The starting design was a 119-residue nanobody (VHH) modelled against an HMA domain-containing protein from Pentapetalae. Nothing was measured in the laboratory: both the structures and the effect of each edit were computed.

Target sequence: MKKKIVMEVQMKCDKCRTKAMQTVAKAYGVEFIGLEGERRDKVVVTGDGIDSIELAKSLRKKVGRTDIISVADVKPK

Starting nanobody sequence: QVKLQESGGGLVQPGESLTLSCAVSVRLSSLNVLGWYRQAPGKQREMVASILRLGNEIYLDSVKGRFTVSRDNTKNTVKLQMNSLKPEDTAIYYCNAVINRRTGLDDYWGQGTQVTVSS

In silico complex, binder last:
Amino acid sequence: MKKKIVMEVQMKCDKCRTKAMQTVAKAYGVEFIGLEGERRDKVVVTGDGIDSIELAKSLRKKVGRTDIISVADVKPK
Amino acid sequence: QVKLQESGGGLVQPGESLTLSCAVSVRLSSLNVLGWYRQAPGKQREMVASILRLGNEIYLDSVKGRFTVSRDNTKNTVKLQMNSLKPEDTAIYYCNAVINRRTGLDDYWGQGTQVTVSS
């Protein structure tokens, strides 16, 4: 089942957005990454078989404070 | 094993353009992430641009709008178009391919190509 995950990530460093995207891009199941919000601190991820908890843990370790805002199933169009 | 071979690096003046190319030894559709990293002397290797399986492009903030990553599935090549080059873009540029498996991640790198933007 494909999922859409939105996480809010604390982006404290010069290249934190890039590091966040790099971290997410290499995670299992990830197919799409986007940044949203006025501060581009909401990481939007879609894919199949993503473990949202492990993904958030990776972001907390490599980037900064990370909150899972939503996890929703994505229906095929 | 995935083999990657970069070409197209060189010495250019500020404001000029350069196109990097990467030949990939397997069909691009078998890869989950394709892209370009760079490493300047004394700095950590950083992601510059990547294309995910479904075509989603992601970029380092400082190159967004100036660099464009693309792929040609017929020729098995990945390209990086670099416009409006700045001295800060000077680095060795590496082609990167990623296969995400349930059993683990495979991460493949080319040998790198030097890009130098004179000050």

Residues are numbered sequentially along each chain, not by an antibody scheme. The nanobody's framework lay against a target helix, with Tyr37, Met47 and Leu60 covering target Thr18 and Gln22. Nearby, framework Glu46 formed a salt bridge with target Lys15, and Asp61 with target Arg17 and Arg40. CDR2 met the target strand from Glu31 to Ile33, while CDR3 reached target Lys26 at the end of the helix and the loop that follows. Each variant was made from, and compared with, the best design so far, called the working design.

Variant 1 changed Leu54 to Trp in CDR2 and Arg101 to Gln in CDR3. The leucine had rested on target Glu31, and the arginine had grazed target Tyr28. Predicted affinity fell sharply, and the variant could not be placed reliably on the target. The bulky indole may not have fitted beside the strand, but the loss of the arginine's charge could also have mattered.

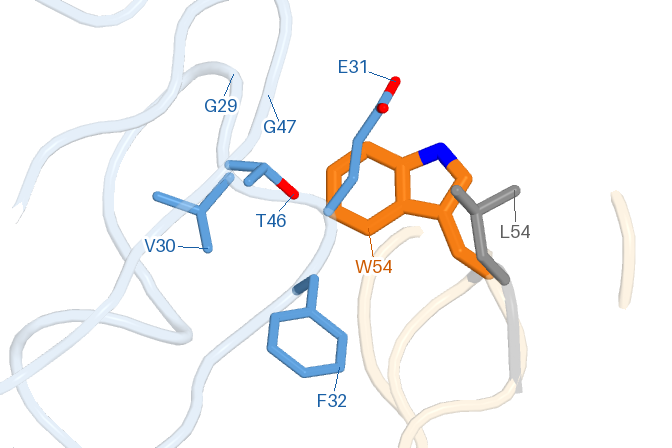
Leu54 to Trp, laid onto the earlier pose near target Glu31 and Phe32, with the old side chain gray, the new one orange and target residues blue. These views use one predicted model apiece and draw its polar contacts as dashes; the text counts only contacts that most of the models share.

Variant 2 changed Ile58 to Tyr in CDR2, where the isoleucine had nestled against target Met21 and Ile33. It was a much poorer predicted binder, with no dependable binding geometry. This hydrophobic spot between helix and strand probably suited a compact aliphatic side chain better than a long aromatic one with a polar tip.

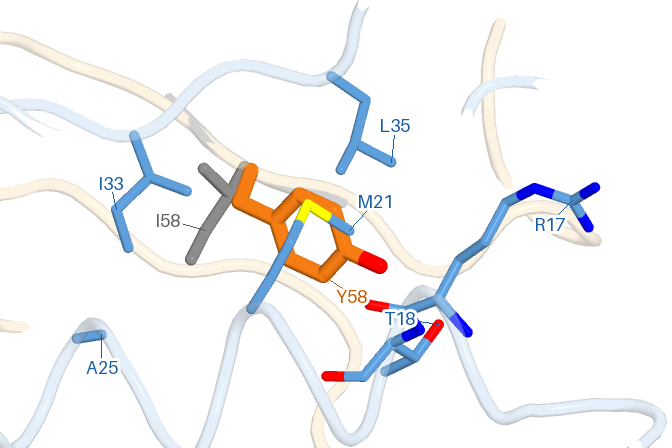
Ile58 to Tyr, laid onto the earlier pose near target Met21 and Ile33.

Variant 3 carried three CDR3 edits: Asn100 to Asp, Arg102 to Ser and Leu105 to Asp. Asn100 had hydrogen-bonded to the backbone of target Ala27 and touched Tyr28, Arg102 had lain against and hydrogen-bonded to that tyrosine, and Leu105 had leaned on target Lys26. Together the edits were expected to reduce affinity greatly, and no trustworthy complex emerged. Removing side-chain bulk and hydrogen-bond donors while adding negative charge may have undone the loop's hold, though no one edit could be blamed.

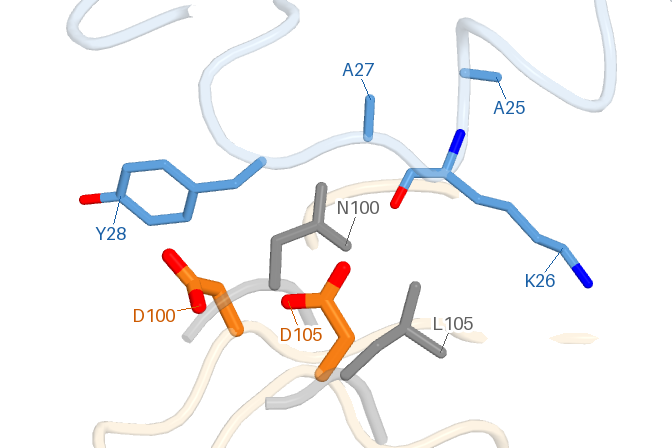
Asn100 to Asp and Leu105 to Asp, laid onto the earlier pose near target Lys26, Ala27 and Tyr28.

Variant 4 changed only Leu105, the CDR3 residue lying against target Lys26, to Met. Predicted affinity rose, and this became the working design. Methionine kept the same partner, and its flexible, unbranched chain may have fitted better along the hydrocarbon part of the lysine.

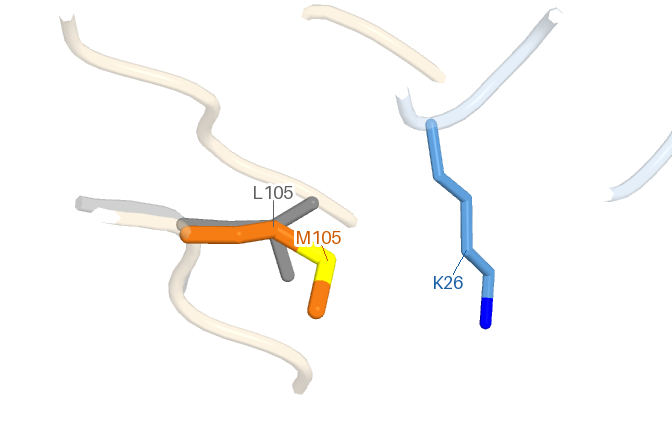
Leu105 to Met beside target Lys26.

Variant 5 changed Asn32 to Gln in CDR1, where the asparagine had made no consistent contact with the target. It was a poorer predicted binder and was set aside. The longer glutamine did reach the backbone of target Ala25 and Ala27 and formed hydrogen bonds there, so the contacts did not explain the decline.

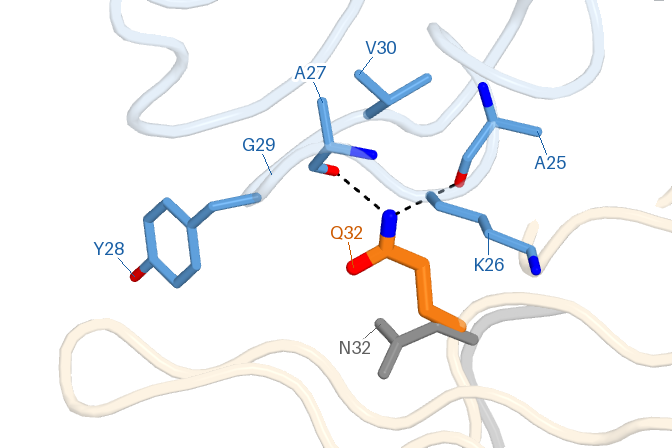
Asn32 to Gln beside the target segment from Ala25 to Val30.

Variant 6 combined Val33 to Ile in CDR1 with Leu52 to Asp in CDR2. The valine had touched target Ala25, and the leucine had spanned target Glu31, Phe32 and Ile33. Predicted affinity dropped steeply, leaving the binding mode uncertain. Aspartate would have replaced a hydrophobic contact with a negative charge next to Glu31, a plausible cost, although crowding by the larger isoleucine could have contributed.

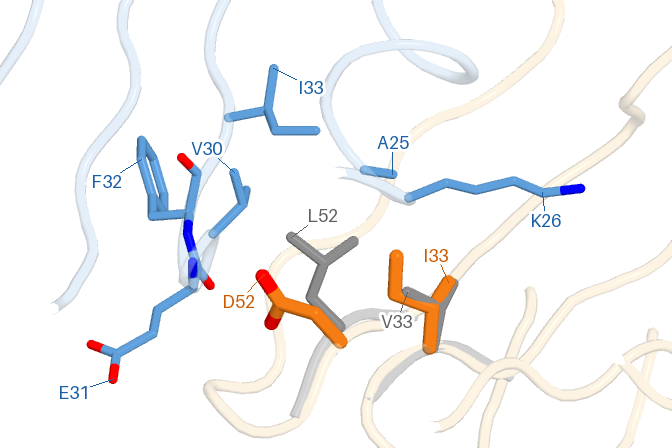
Leu52 to Asp and Val33 to Ile, laid onto the earlier pose near target Ala25 and Glu31 to Ile33.

Variant 7 paired Tyr59 to Phe in CDR2 with Val98 to Pro in CDR3. The tyrosine had only brushed target Thr18 and Met21, while the valine had sat against target Lys26. The pair was expected to reduce affinity and was not kept. Pro98 still met the lysine, but Phe59 made no lasting contact. In the framework, Met47 and Leu60 lost target Thr18, and Asp61 lost its salt bridge to target Arg40, suggesting that one or both edits had shifted the nanobody on the helix.

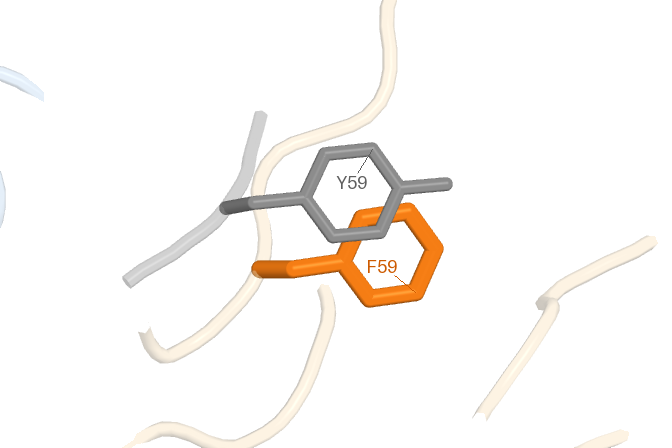
Tyr59 to Phe, with no target residue near enough to be drawn.

Variant 8 changed Leu52 to Ser and Tyr59 to Leu in CDR2, and Asp107 to Leu in CDR3. Leu52 had covered target Glu31 to Ile33, Tyr59 had skimmed the helix, and Asp107 had formed a salt bridge with target Lys26. This was a far poorer predicted binder, for which no reliable placement was found. Giving up hydrophobic cover on the strand and a charge pair on the helix were both likely costs, but they could not be separated.

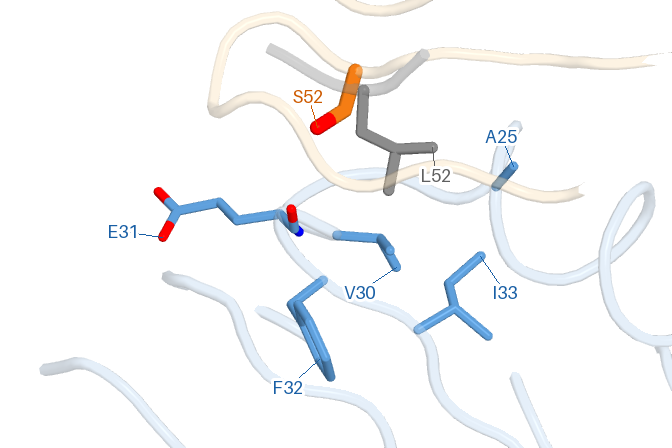
Leu52 to Ser, laid onto the earlier pose near target Glu31, Phe32 and Ile33.

Variant 9 changed Asn56 to Gln in CDR2. The asparagine had lain against target Phe32 and hydrogen-bonded to the backbone of Ile33. The edit was expected to enhance affinity and joined Met105 in the working design. Glutamine preserved both interactions, although Val33 lost contact with target Ala25 and Leu52 with target Glu31. The extra methylene may have let the amide meet the strand more comfortably, but the contacts alone did not show a gain.

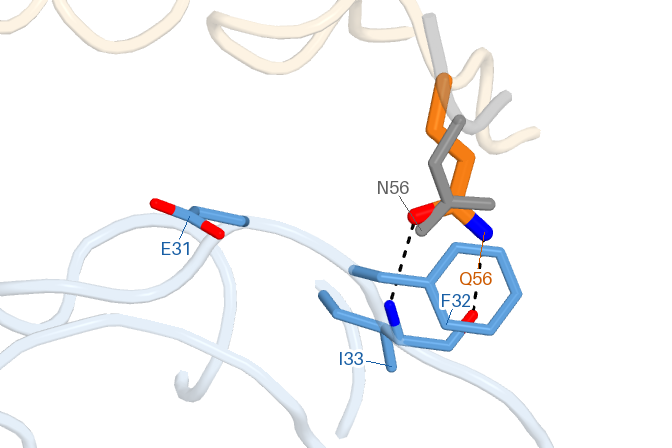
Asn56 to Gln beside target Phe32 and Ile33.

Variant 10 changed Asp106 to Asn, at a CDR3 position with no regular partner on the target. Predicted affinity was essentially unchanged, and the working design stood. The asparagine also stayed clear of the target, which probably explained why removing the charge mattered so little.

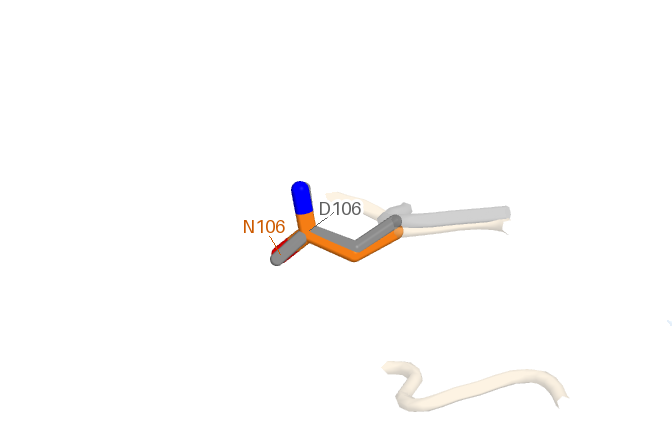
Asp106 to Asn, with no target residue within drawing range.

Variant 11 combined Asn32 to Gln with Arg102 to Met. Asn32 had remained out of steady contact, and Arg102 had rested on target Tyr28. Predicted affinity fell, so neither edit was adopted. Gln32 hydrogen-bonded to the backbone of target Ala25, Ala27 and Val30 and touched Lys26, Met102 stayed on Tyr28, and the nanobody's Arg53 gained a salt bridge with target Glu31. As in variant 5, added contacts did not account for the outcome.

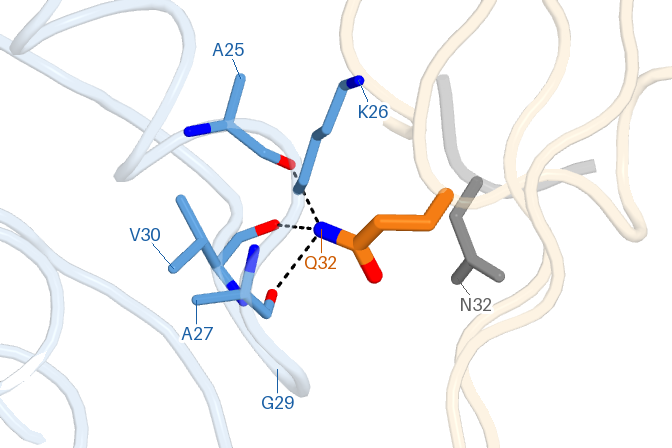
Asn32 to Gln near target Ala25, Lys26, Ala27 and Val30.

Variant 12 changed Met105, which had lain along target Lys26, to Asp. It was a poorer predicted binder and was dropped. Despite its opposite charge, the short aspartate scarcely reached the lysine and formed no salt bridge. Taken with the leucine and methionine results, this suggested that the position was better served by nonpolar reach than by charge.

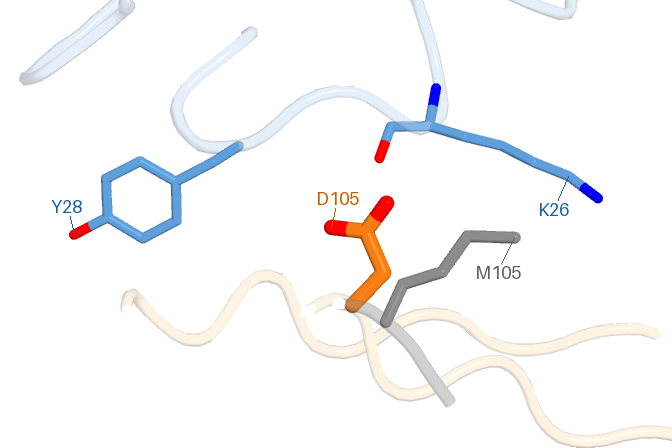
Met105 to Asp near target Lys26 and Tyr28.

Variant 13 changed Arg102 to Met and Thr103 to Ser in CDR3. The arginine had contacted target Tyr28, whereas the threonine had no stable partner. Predicted affinity stayed about level, and the working design was retained. Met102 took over the tyrosine contact, Ser103 remained free, and framework Glu46 drew closer against target Lys15. The positive charge at position 102 therefore seemed dispensable.

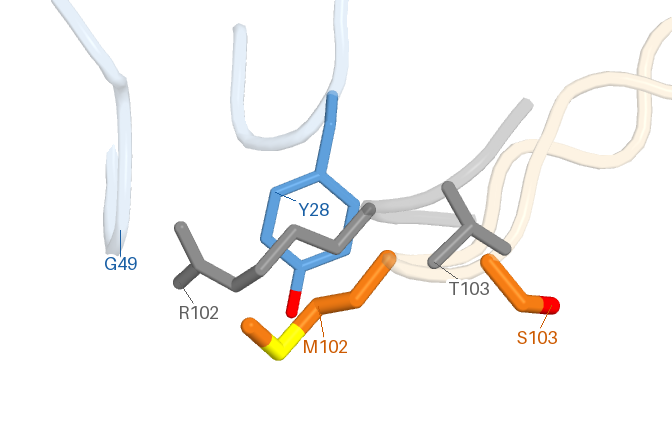
Arg102 to Met and Thr103 to Ser near target Tyr28 and Gly49.

Variant 14 changed Asn100 to Asp and Arg101 to Thr. In the working design, Asn100 had hydrogen-bonded to the backbone of target Lys26 and touched Tyr28, which Arg101 only grazed. Predicted affinity fell a long way, and the modelled arrangement was unreliable. Aspartate cannot ordinarily donate a hydrogen bond to a backbone carbonyl, which might also have mattered in variant 3. However, Arg101 had likewise been replaced in variant 1, so either edit could have been responsible.

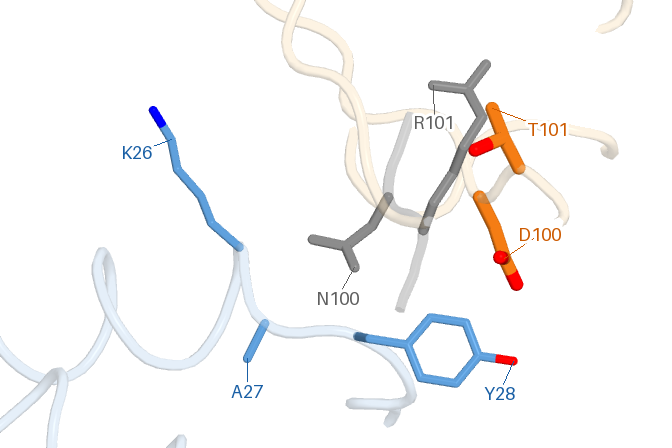
Asn100 to Asp and Arg101 to Thr near target Lys26, Ala27 and Tyr28.

Variant 15 combined Ser30 to Ile and Asn32 to Gln in CDR1 with Asp106 to Asn in CDR3. None of the old residues had held a consistent target contact. It was a better predicted binder, and all three edits entered the working design. Gln32 made the same contacts as in variant 11, Val33 settled against target Ala25 and Lys26, and Arg53 paired with target Glu31. Ile30 and Asn106 stayed off the target. Since Gln32 alone had been unfavorable and Asn106 alone neutral, Ile30 may have shaped CDR1 so that the glutamine's bonds paid off, but it was never tested separately.

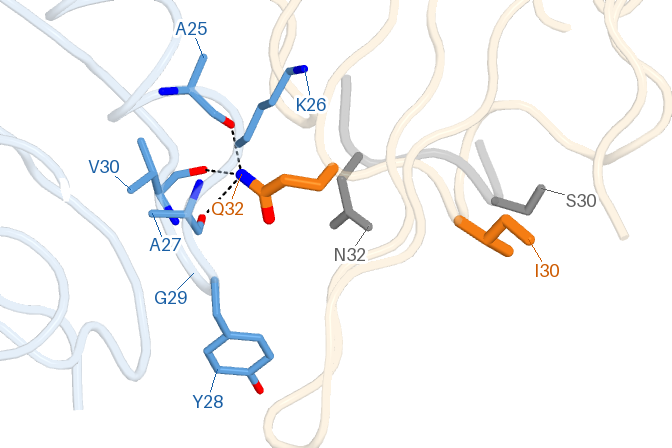
Asn32 to Gln and Ser30 to Ile beside the target segment from Ala25 to Val30.

Variant 16 changed Asn100 to Tyr and Arg102 to His. Both old residues had touched target Tyr28, and Asn100 had also hydrogen-bonded to the backbone of target Lys26. Predicted affinity rose, and the pair was carried forward. Tyr100 hydrogen-bonded to the backbone of target Lys26 and Tyr28 and lay across Ala27 and Tyr28, while His102 made no sustained contact. Gln32 additionally touched target Ala27 and bonded to the backbone of Gly29. A broad ring that could still donate a hydrogen bond plausibly suited this loop, although the two edits were not separated.

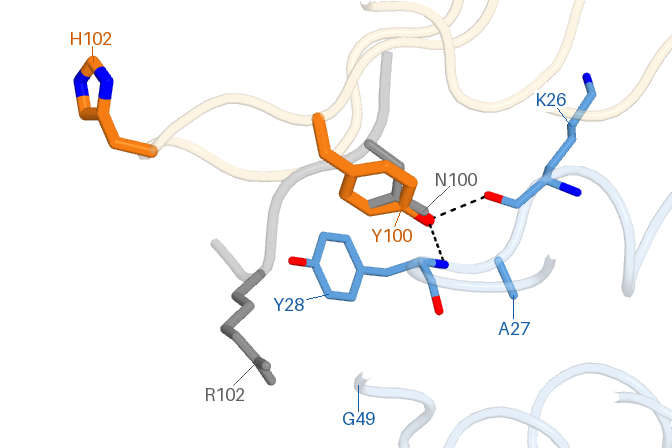
Asn100 to Tyr and Arg102 to His near target Lys26, Ala27 and Tyr28.

Variant 17 changed Val33 to Leu in CDR1, where the valine had fitted against target Ala25 and Lys26. The edit was expected to reduce affinity and was not retained. Leucine kept both partners, but Gln32 no longer rested on target Lys26 and Ala27, and Met47 lost target Met21. The larger side chain may have propped the surfaces apart, a reading also compatible with the isoleucine in variant 6.

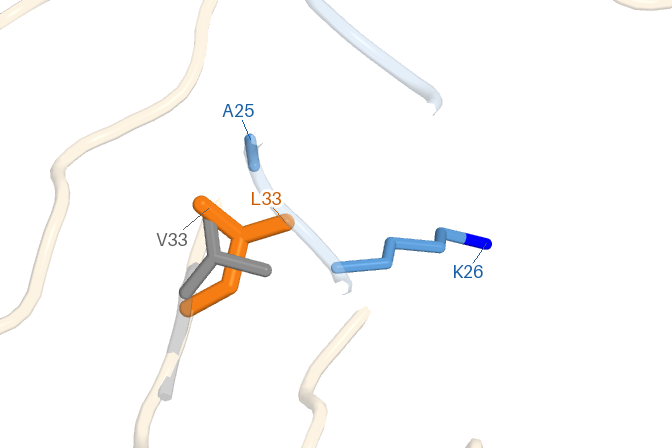
Val33 to Leu beside target Ala25 and Lys26.

The best design overall was variant 16, a far better predicted binder than the start, with a confidently modelled interface. It carried Ile30, Gln32, Gln56, Tyr100, His102, Met105 and Asn106.

Final nanobody sequence: QVKLQESGGGLVQPGESLTLSCAVSVRLSILQVLGWYRQAPGKQREMVASILRLGQEIYLDSVKGRFTVSRDNTKNTVKLQMNSLKPEDTAIYYCNAVIYRHTGMNDYWGQGTQVTVSS

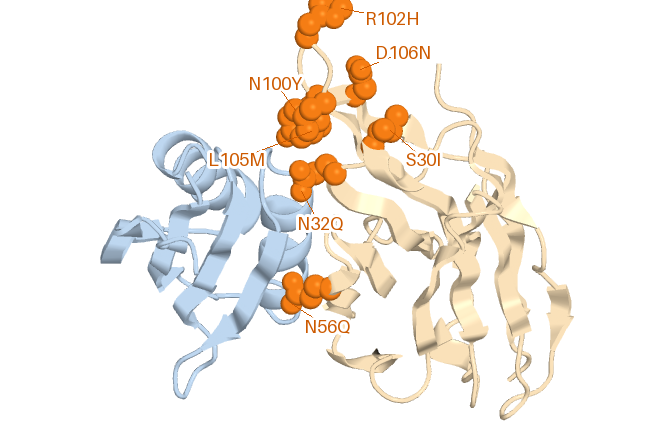
The final complex, with the target pale blue, the nanobody pale orange and the side chains that differ from the start as orange spheres.

Overall, the predictions favored a binder that covered the target's helix, loop and strand together. On the helix, framework Tyr37, Met47 and Leu60 lay over target Thr18, Met21 and Gln22, flanked by salt bridges from Glu46 to target Lys15 and Asp61 to target Arg40; these residues were never varied. Compact aliphatic side chains were preferred at nanobody positions 33, against target Ala25 and Lys26, and 58, against target Met21. Target Lys26 also met Val98 and the charge of Asp107. Methionine was the best residue tried at position 105, though it was not among the final design's steady contacts.

Along the target strand, the favored arrangement had leucines at nanobody positions 52 and 54, Arg53 opposite target Glu31, and Gln56 bonding to the backbone of target Ile33. The exposed backbone from target Ala25 to Val30 suited neutral hydrogen-bond donors, namely Tyr100 and Gln32, the latter favored only alongside Ile30 and Asn106. The predictions argued against extra bulk at positions 33 and 58 and aspartate at 105. Less certainly, because these edits came in groups, they disfavored small polar or acidic residues at 52, tryptophan at 54, aspartate at 100, and replacing Arg101 or Asp107.